Substitutions in a nanobody designed against an Acidianus TrmB family regulator

The surface covered by this nanobody lay on helices of a TrmB family transcriptional regulator from Acidianus, where a patch of leucine and isoleucine side chains was bordered by acidic and basic residues. All structures and changes in binding described here came from computation on predicted complexes, and none was measured.

Target sequence (possibly one domain of the protein): MNQDLTFRYMSLTYQLNEVDYRIFDFLIRSEKEFTPKEIAEKLNLHKLIAMKSLNKLHYIGLAKREKILTGSKGRPSFKYFIKKDETLSKILRDADRFLEEVTKPMKK

Starting nanobody, numbered sequentially along the chain: QVQLVESGGGLVQVGGSLRLSCVVSGSDISLYTVGWYRQAPGKRREMVADINHRGRTNYAGSVKGRFTISRDNAKKTSYLQMNNVKPEDTGVYYCRLLFILDYWGQGTQVTVSS

In silico complex, binder last:
């Protein structure tokens, strides 16, 4: 399949950089949940870079997260995952909406 | 865990008809373009037909007017109706789901005999 076109579309539509896309691609192919540390290890990334990207994917609605009970720390810890059909449905709806918008008269 | 299972292959006489089915489990088929591909011995896998999420179809020139692709999203199934088959239609036929992710079935053999 033409991954270059997929990457370009996702980058423009969701403001994803290469790291974001790598993490997204990894998560959508998996059926598991991962901590930022686990993602960083699997993709050979700095933990803080992975965490920043995972939070971004969550904020824009491409990934979900669940709180982990970690004990004494004040900040919550999270594991991240993608519900495949939900995320694909969002991407499809966003693409269909874009198509509808481009068929409208241009505004002055 | 997405699985695609093709069925309906077999032996068919030149000029005859055959209907292939692809049943999908583990995902919502309505999200995907569904494709049918074929591979003859010693040749590369080639596209035969596809149908996108809106129902728009495309066909390889070699099968236009003879083959029809359809989908039944409620049954999670795609069909390839093969009419007026020719010897060159012989091969393994594969179902494919495509949208971001790319899934293939294991294939079903179609053999066209004289």
């Amino acid at each position: 399949m033409n991954q270059d076109l997929t990457f370009r579309y996702m980058s423009l539509t969701y403001q994803l950089n290469e790291v974001d896309y790598r993490i997204f691609d990894f998560l959508i192919r998996s059926e598991k949940e991962f901590t930022p540390k686990e993602i960083a290890e699997k993709l050979n990334l700095h933990k803080l870079i992975a965490m920043k990207s995972l939070n971004k994917l969550h904020y824009i609605g491409l990934a979900k997260r669940e709180k982990i009970l970690t004990g004494s720390k004040g900040r919550p810890s999270f594991k991240y995952f993608i519900k495949k059909d939900e995320t694909l449905s969002k991407i499809l709806r966003d693409a269909d909406r874009f198509l509808e918008e481009v068929t409208k008269p241009m505004k002055k | 865990q997405v699985q695609l299972v093709e069925s309906g292959g077999g032996l068919v006489q030149v000029g005859g008809s055959l209907r292939l089915s692809c049943v999908v489990s583990g995902s919502d088929i309505s999200l995907y373009t569904v494709g049918w591909y074929r591979q003859a011995p010693g040749k590369r896998r080639e596209m035969v037909a596809d149908i996108n999420h809106r129902g728009r179809t495309n066909y390889a020139g070699s099968v236009k007017g003879r083959f029809t692709i359809s989908r039944d999203n409620a049954k999670k199934t795609s069909y390839l109706q093969m009419n007026n088959v020719k010897p060159e239609d012989t091969g393994v036929y594969y179902c494919r789901l495509l949208f971001i992710l790319d899934y293939w079935g294991q294939g079903t053999q179609v053999t066209v005999s004289s």

In the starting model, CDR1 lay against target D85, L88 and S89, CDR2 met L92 and D96, and CDR3 reached I28, R29, K84, L88, I91 and L92. Each step made a substitution in the nanobody and compared the variant with the parent sequence, meaning the best design up to that point.

Step 1. I29F replaced a CDR1 isoleucine that had no steady contact with the target. Computationally, the variant bound less well than the parent sequence and was set aside. F29 found no lasting partner either. Binder L31 gained contact with target L92, but binder S27 lost its hydrogen bond to target D85, suggesting that the larger ring had shifted the surrounding loop.

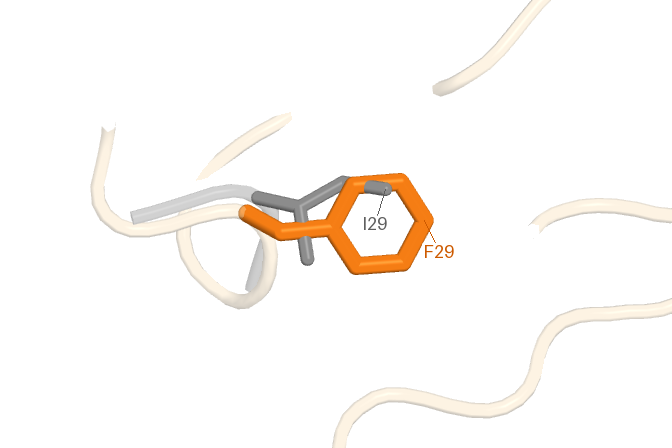
Close-up of I29F with the old side chain in gray and the new one in orange; target residues, blue in the close-ups, are too distant to appear here. The close-ups each come from a single predicted structure, whose polar contacts are dashed; a bond that most other predictions lack is treated as absent in the text.

Step 2. G26L added a side chain to a CDR1 glycine that only grazed target K84. The variant was predicted to be far less able to bind and was not kept. It could not be placed reliably on the target. Glycine takes little room and permits backbone angles unfavorable for leucine, and either property may have mattered here.

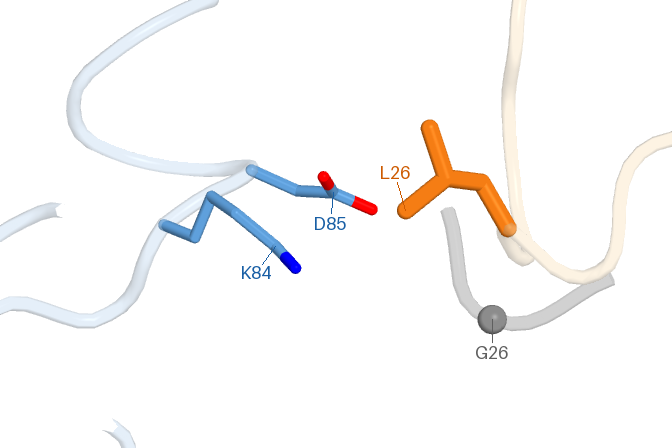
G26L overlaid on the parent's pose, with target K84 and D85.

Step 3. Y32F removed the hydroxyl from a CDR1 tyrosine that rested against target L88. A large impairment of binding was predicted, and tyrosine stayed. No dependable model of the complex emerged. Because the ring was preserved, the result pointed to a role for the hydroxyl, although the parent's contacts with the target did not reveal one.

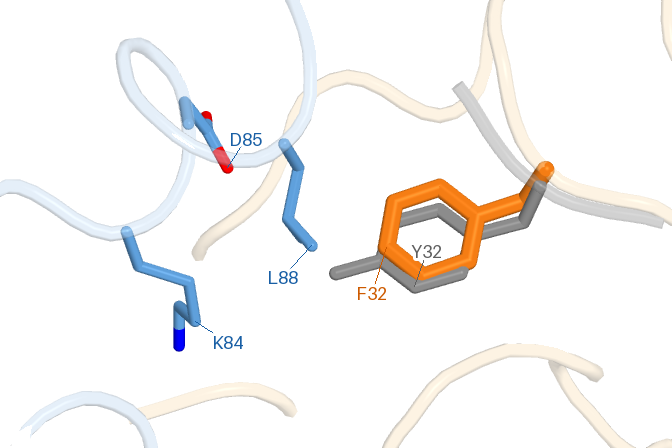
Y32F overlaid on the parent's pose, with target K84, D85 and L88.

Step 4. D102W put a large aromatic residue in place of a CDR3 aspartate that made no persistent target contact. The computed result was a large loss, and the variant was dropped. Its position on the target was uncertain. Added bulk or removal of the negative charge may have disturbed the neighboring CDR3 residues that did touch the target.

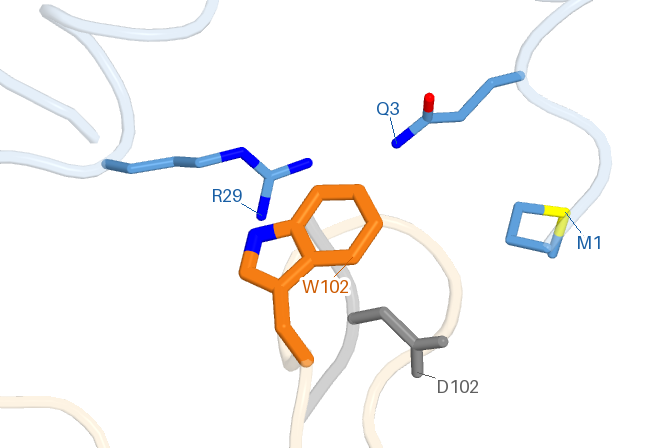
D102W overlaid on the parent's pose, with target M1, Q3 and R29.

Step 5. L101H changed the CDR3 leucine that nestled against target I28, R29 and K84. Modelled binding went down sharply, so leucine was retained. The variant had no well-defined binding orientation. Leucine probably suited I28 and the hydrocarbon stems of R29 and K84 better than a polar ring did.

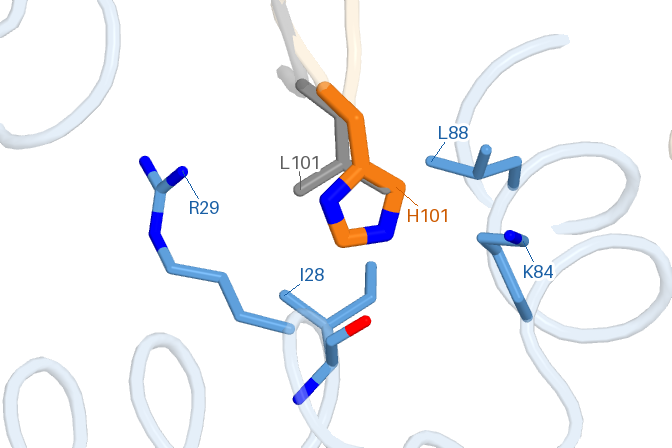
L101H overlaid on the parent's pose, with target I28, R29, K84 and L88.

Step 6. D102E lengthened the CDR3 aspartate, which had no steady target partner, by one methylene group. Predicted affinity went up, and the variant became the parent sequence. E102 likewise made no regular contact, but binder H53 in CDR2 now packed against target D96 as well as hydrogen bonding to it. Unlike tryptophan, glutamate preserved the charge with little extra bulk. Its benefit was presumably indirect.

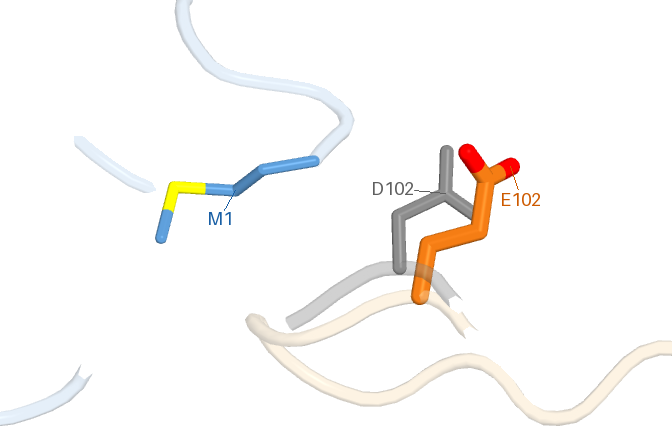
D102E, with target M1.

Step 7. H53K replaced the CDR2 histidine that lay against target L92 and D96 and hydrogen bonded to the latter. In the calculations, this binder compared very unfavorably with the parent sequence and was discarded. No reliable pose was obtained. Although lysine could in principle pair with D96, its flexible chain probably could not reproduce the combined packing and hydrogen bonding of a compact ring.

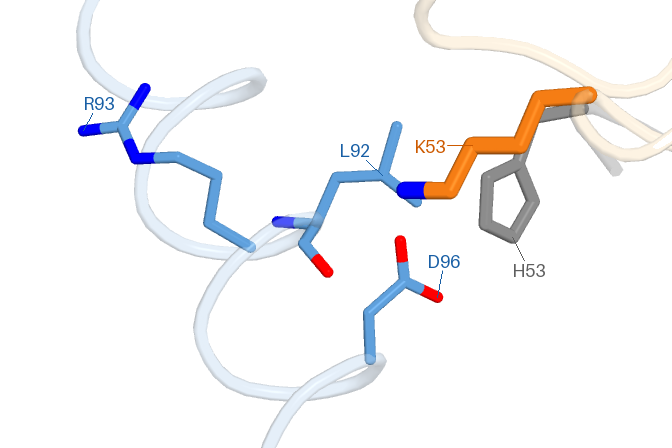
H53K overlaid on the parent's pose, with target L92, R93 and D96.

Step 8. L31I exchanged the CDR1 leucine touching target D85, L88 and S89 for its isomer. The variant was expected to be less able to bind and was not carried forward. I31 kept L88 and reached L92, but left D85 and S89. Binder D28 also lost its backbone hydrogen bond to D85, and binder Y32 came away from L88. Branching closer to the backbone appeared to change how the loop sat on the helix.

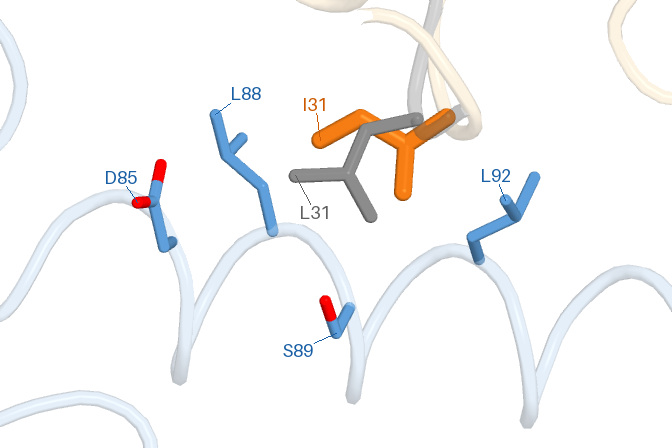
L31I, with target D85, L88, S89 and L92.

Step 9. Y32K introduced a positive charge at the tyrosine lying on target L88. The prediction was a severe impairment, and the parent sequence stood. The complex could not be modelled with confidence. Together with Y32F, this suggested that the position needed both the ring and the hydroxyl of tyrosine.

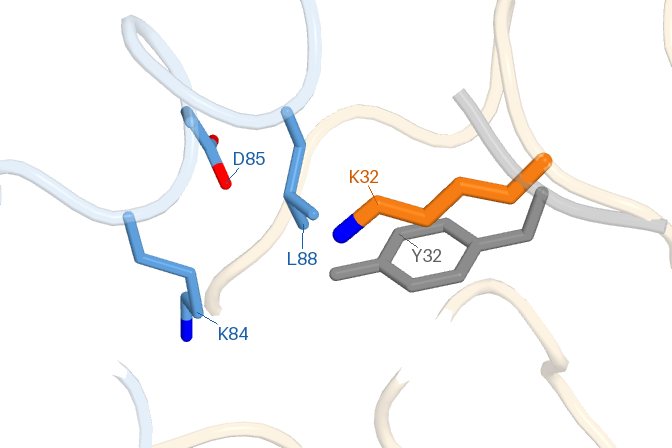
Y32K overlaid on the parent's pose, with target K84, D85 and L88.

Step 10. S27R replaced the CDR1 serine that hydrogen bonded to target D85. The modelled outcome was a heavy loss, and serine was kept. The variant had no trustworthy placement on the target. Arginine offered a charge complementary to D85, but was probably too long to stand in for a hydroxyl held close to the backbone.

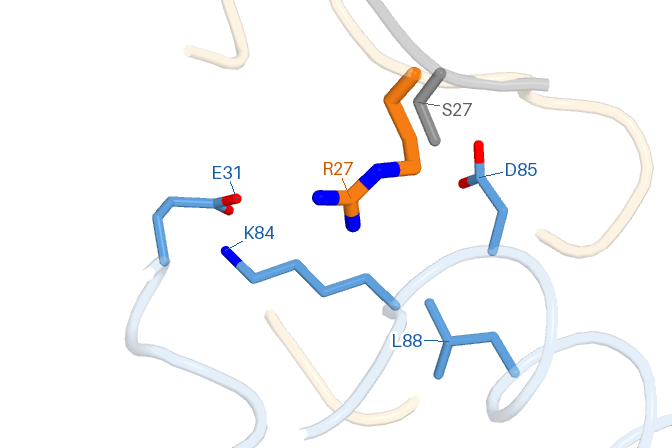
S27R, with target E31, K84, D85 and L88.

Step 11. S27D placed an acidic side chain at the same serine, the hydrogen-bond partner of target D85. Computed binding fell steeply, and the substitution was rejected. The pose was again uncertain. Aspartate is larger than serine and normally cannot donate a side-chain hydrogen bond, and repulsion from D85 may have added to the cost.

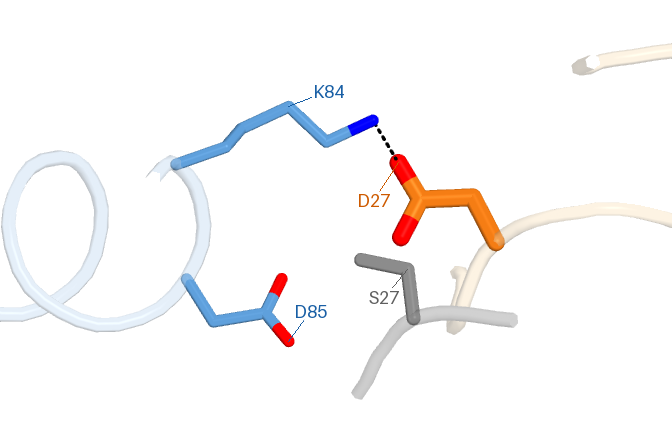
S27D, with target K84 and D85.

Step 12. L98K changed a CDR3 leucine with no sustained target contact to lysine. Predicted affinity rose, and the variant, now carrying L98K+D102E, became the parent sequence. K98 formed no steady contact of its own, and no clear change appeared elsewhere in the interface. The contacts therefore did not explain the gain.

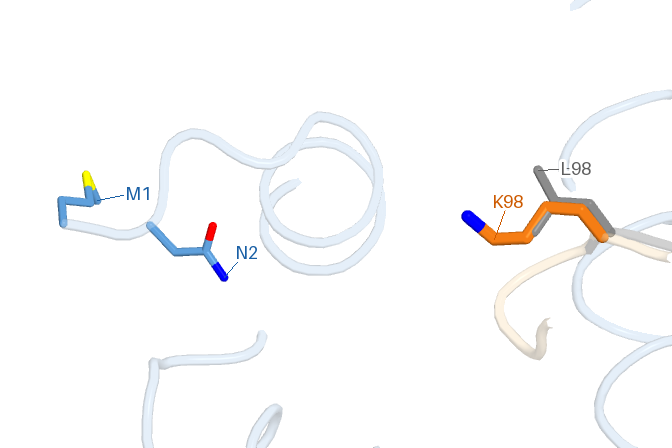
L98K, with target M1 and N2.

Step 13. L101S shortened the leucine that sat against target I28, R29 and K84. Computationally, the variant bound far less well than the parent sequence and was set aside. S101 hydrogen bonded to K84 but lost the leucine's packing. Binder I100 moved from target L88 and I91 to I28, while binder Y103 gained contact with target K84 and a hydrogen bond to target E31. The new polar contacts apparently did not compensate for the lost hydrophobic fit, consistent with L101H.

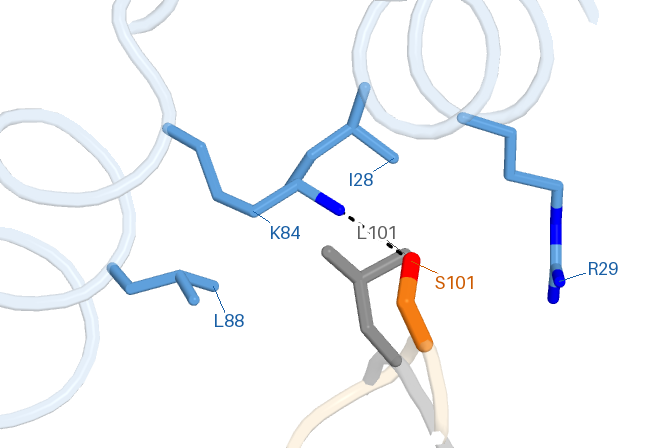
L101S, with target I28, R29, K84 and L88.

Step 14. D28G removed the side chain of the CDR1 residue whose backbone hydrogen bonded to target D85. The binder was predicted to be much less able to engage the target, so aspartate stayed. G28 made no stable contact. Binder S27 and L31 also lost D85, and Y32 lost L88, although I100 gained target T6. Glycine may have loosened the loop, which would explain how a side-chain change cost a backbone bond.

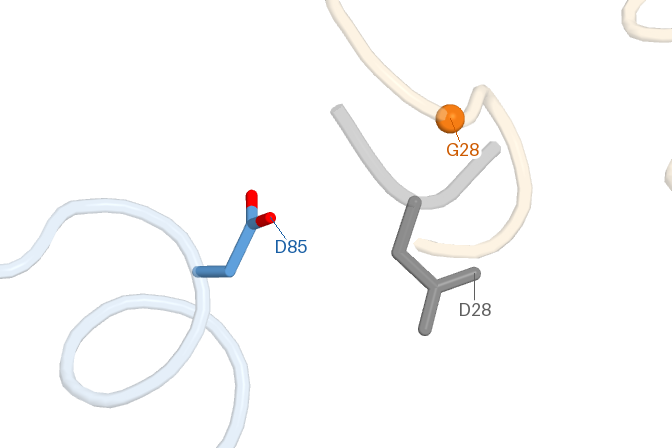
D28G, with target D85.

Step 15. F99L replaced the CDR3 phenylalanine that covered target L88, I91 and L92. A marked impairment was predicted, and the variant was dropped. L99 still touched L88 and L92 but no longer reached I91. The broader aromatic ring probably filled this hydrophobic patch more completely.

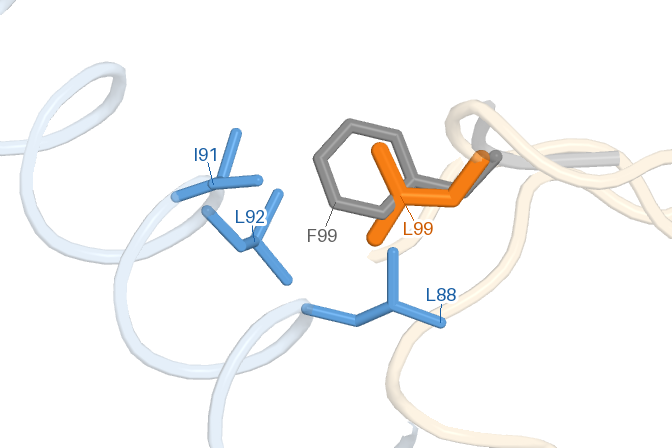
F99L, with target L88, I91 and L92.

Step 16. S27N substituted an amide for the serine hydroxyl bonded to target D85. The calculation gave a large loss, leaving the parent sequence unchanged. No convincing pose was found. Asparagine can donate hydrogen bonds, so the result suggested that the size and geometry of the donor also mattered.

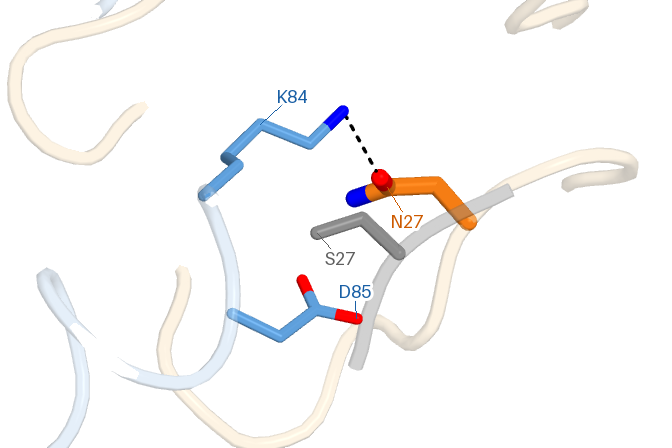
S27N, with target K84 and D85.

Step 17. S27M put a flexible, nonpolar side chain in place of the serine paired with target D85. Modelled binding dropped greatly, and the variant was not kept. Its placement on the target was unresolved. Like arginine, aspartate and asparagine, methionine was larger than serine and lacked its hydroxyl, which may account for their shared outcome.

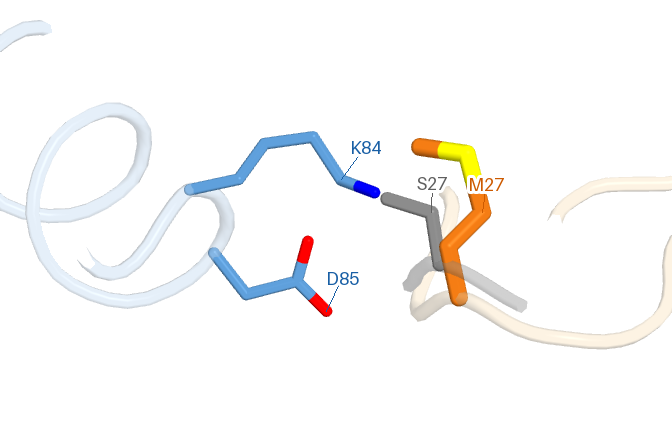
S27M overlaid on the parent's pose, with target K84 and D85.

The best design overall carried L98K+D102E: QVQLVESGGGLVQVGGSLRLSCVVSGSDISLYTVGWYRQAPGKRREMVADINHRGRTNYAGSVKGRFTISRDNAKKTSYLQMNNVKPEDTGVYYCRLKFILEYWGQGTQVTVSS

It was predicted to bind far better than the starting nanobody, with moderate confidence in the modelled interface. Relative to the start, binder G26 formed a backbone hydrogen bond to target K84, H53 added packing against D96, and I100 extended its contacts from L88 to F24 and I91.

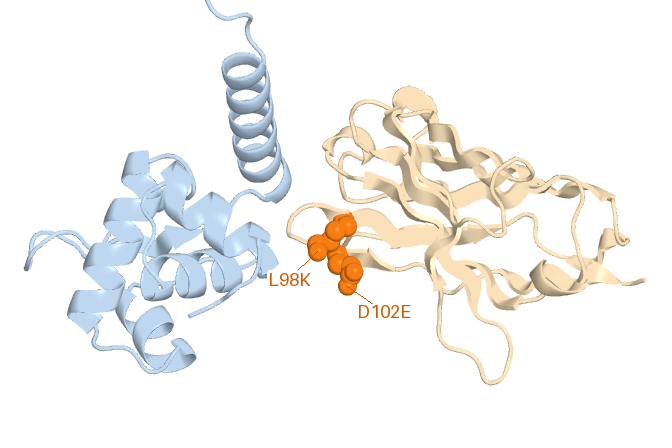
The whole final complex, with the target in pale blue, the binder in pale orange and the substituted side chains K98 and E102 as orange spheres.

For this target, the predictions favored a hydrophobic center held between precisely placed polar contacts. In CDR3, they favored an aromatic F99 across target L88, I91 and L92, and a nonpolar L101 against I28, R29 and K84. In CDR1, they favored G26, the small hydroxyl of S27 and the backbone of D28 beside target K84 and D85, supported by I29, with L31 and Y32 on target L88. In CDR2, they favored the H53 ring at target L92 and D96. Binder I100 added hydrophobic packing and R54 formed a salt bridge to D96, but neither was varied. The predictions argued against larger residues at binder positions 26, 27 and 29, glycine at 28, polar residues at 101, lysine at 32 or 53, tryptophan at 102, and even the conservative L31I, Y32F and F99L. The predicted gains came from lysine at 98 and glutamate at 102, charged residues that flanked the contacting part of CDR3 without steadily touching the target.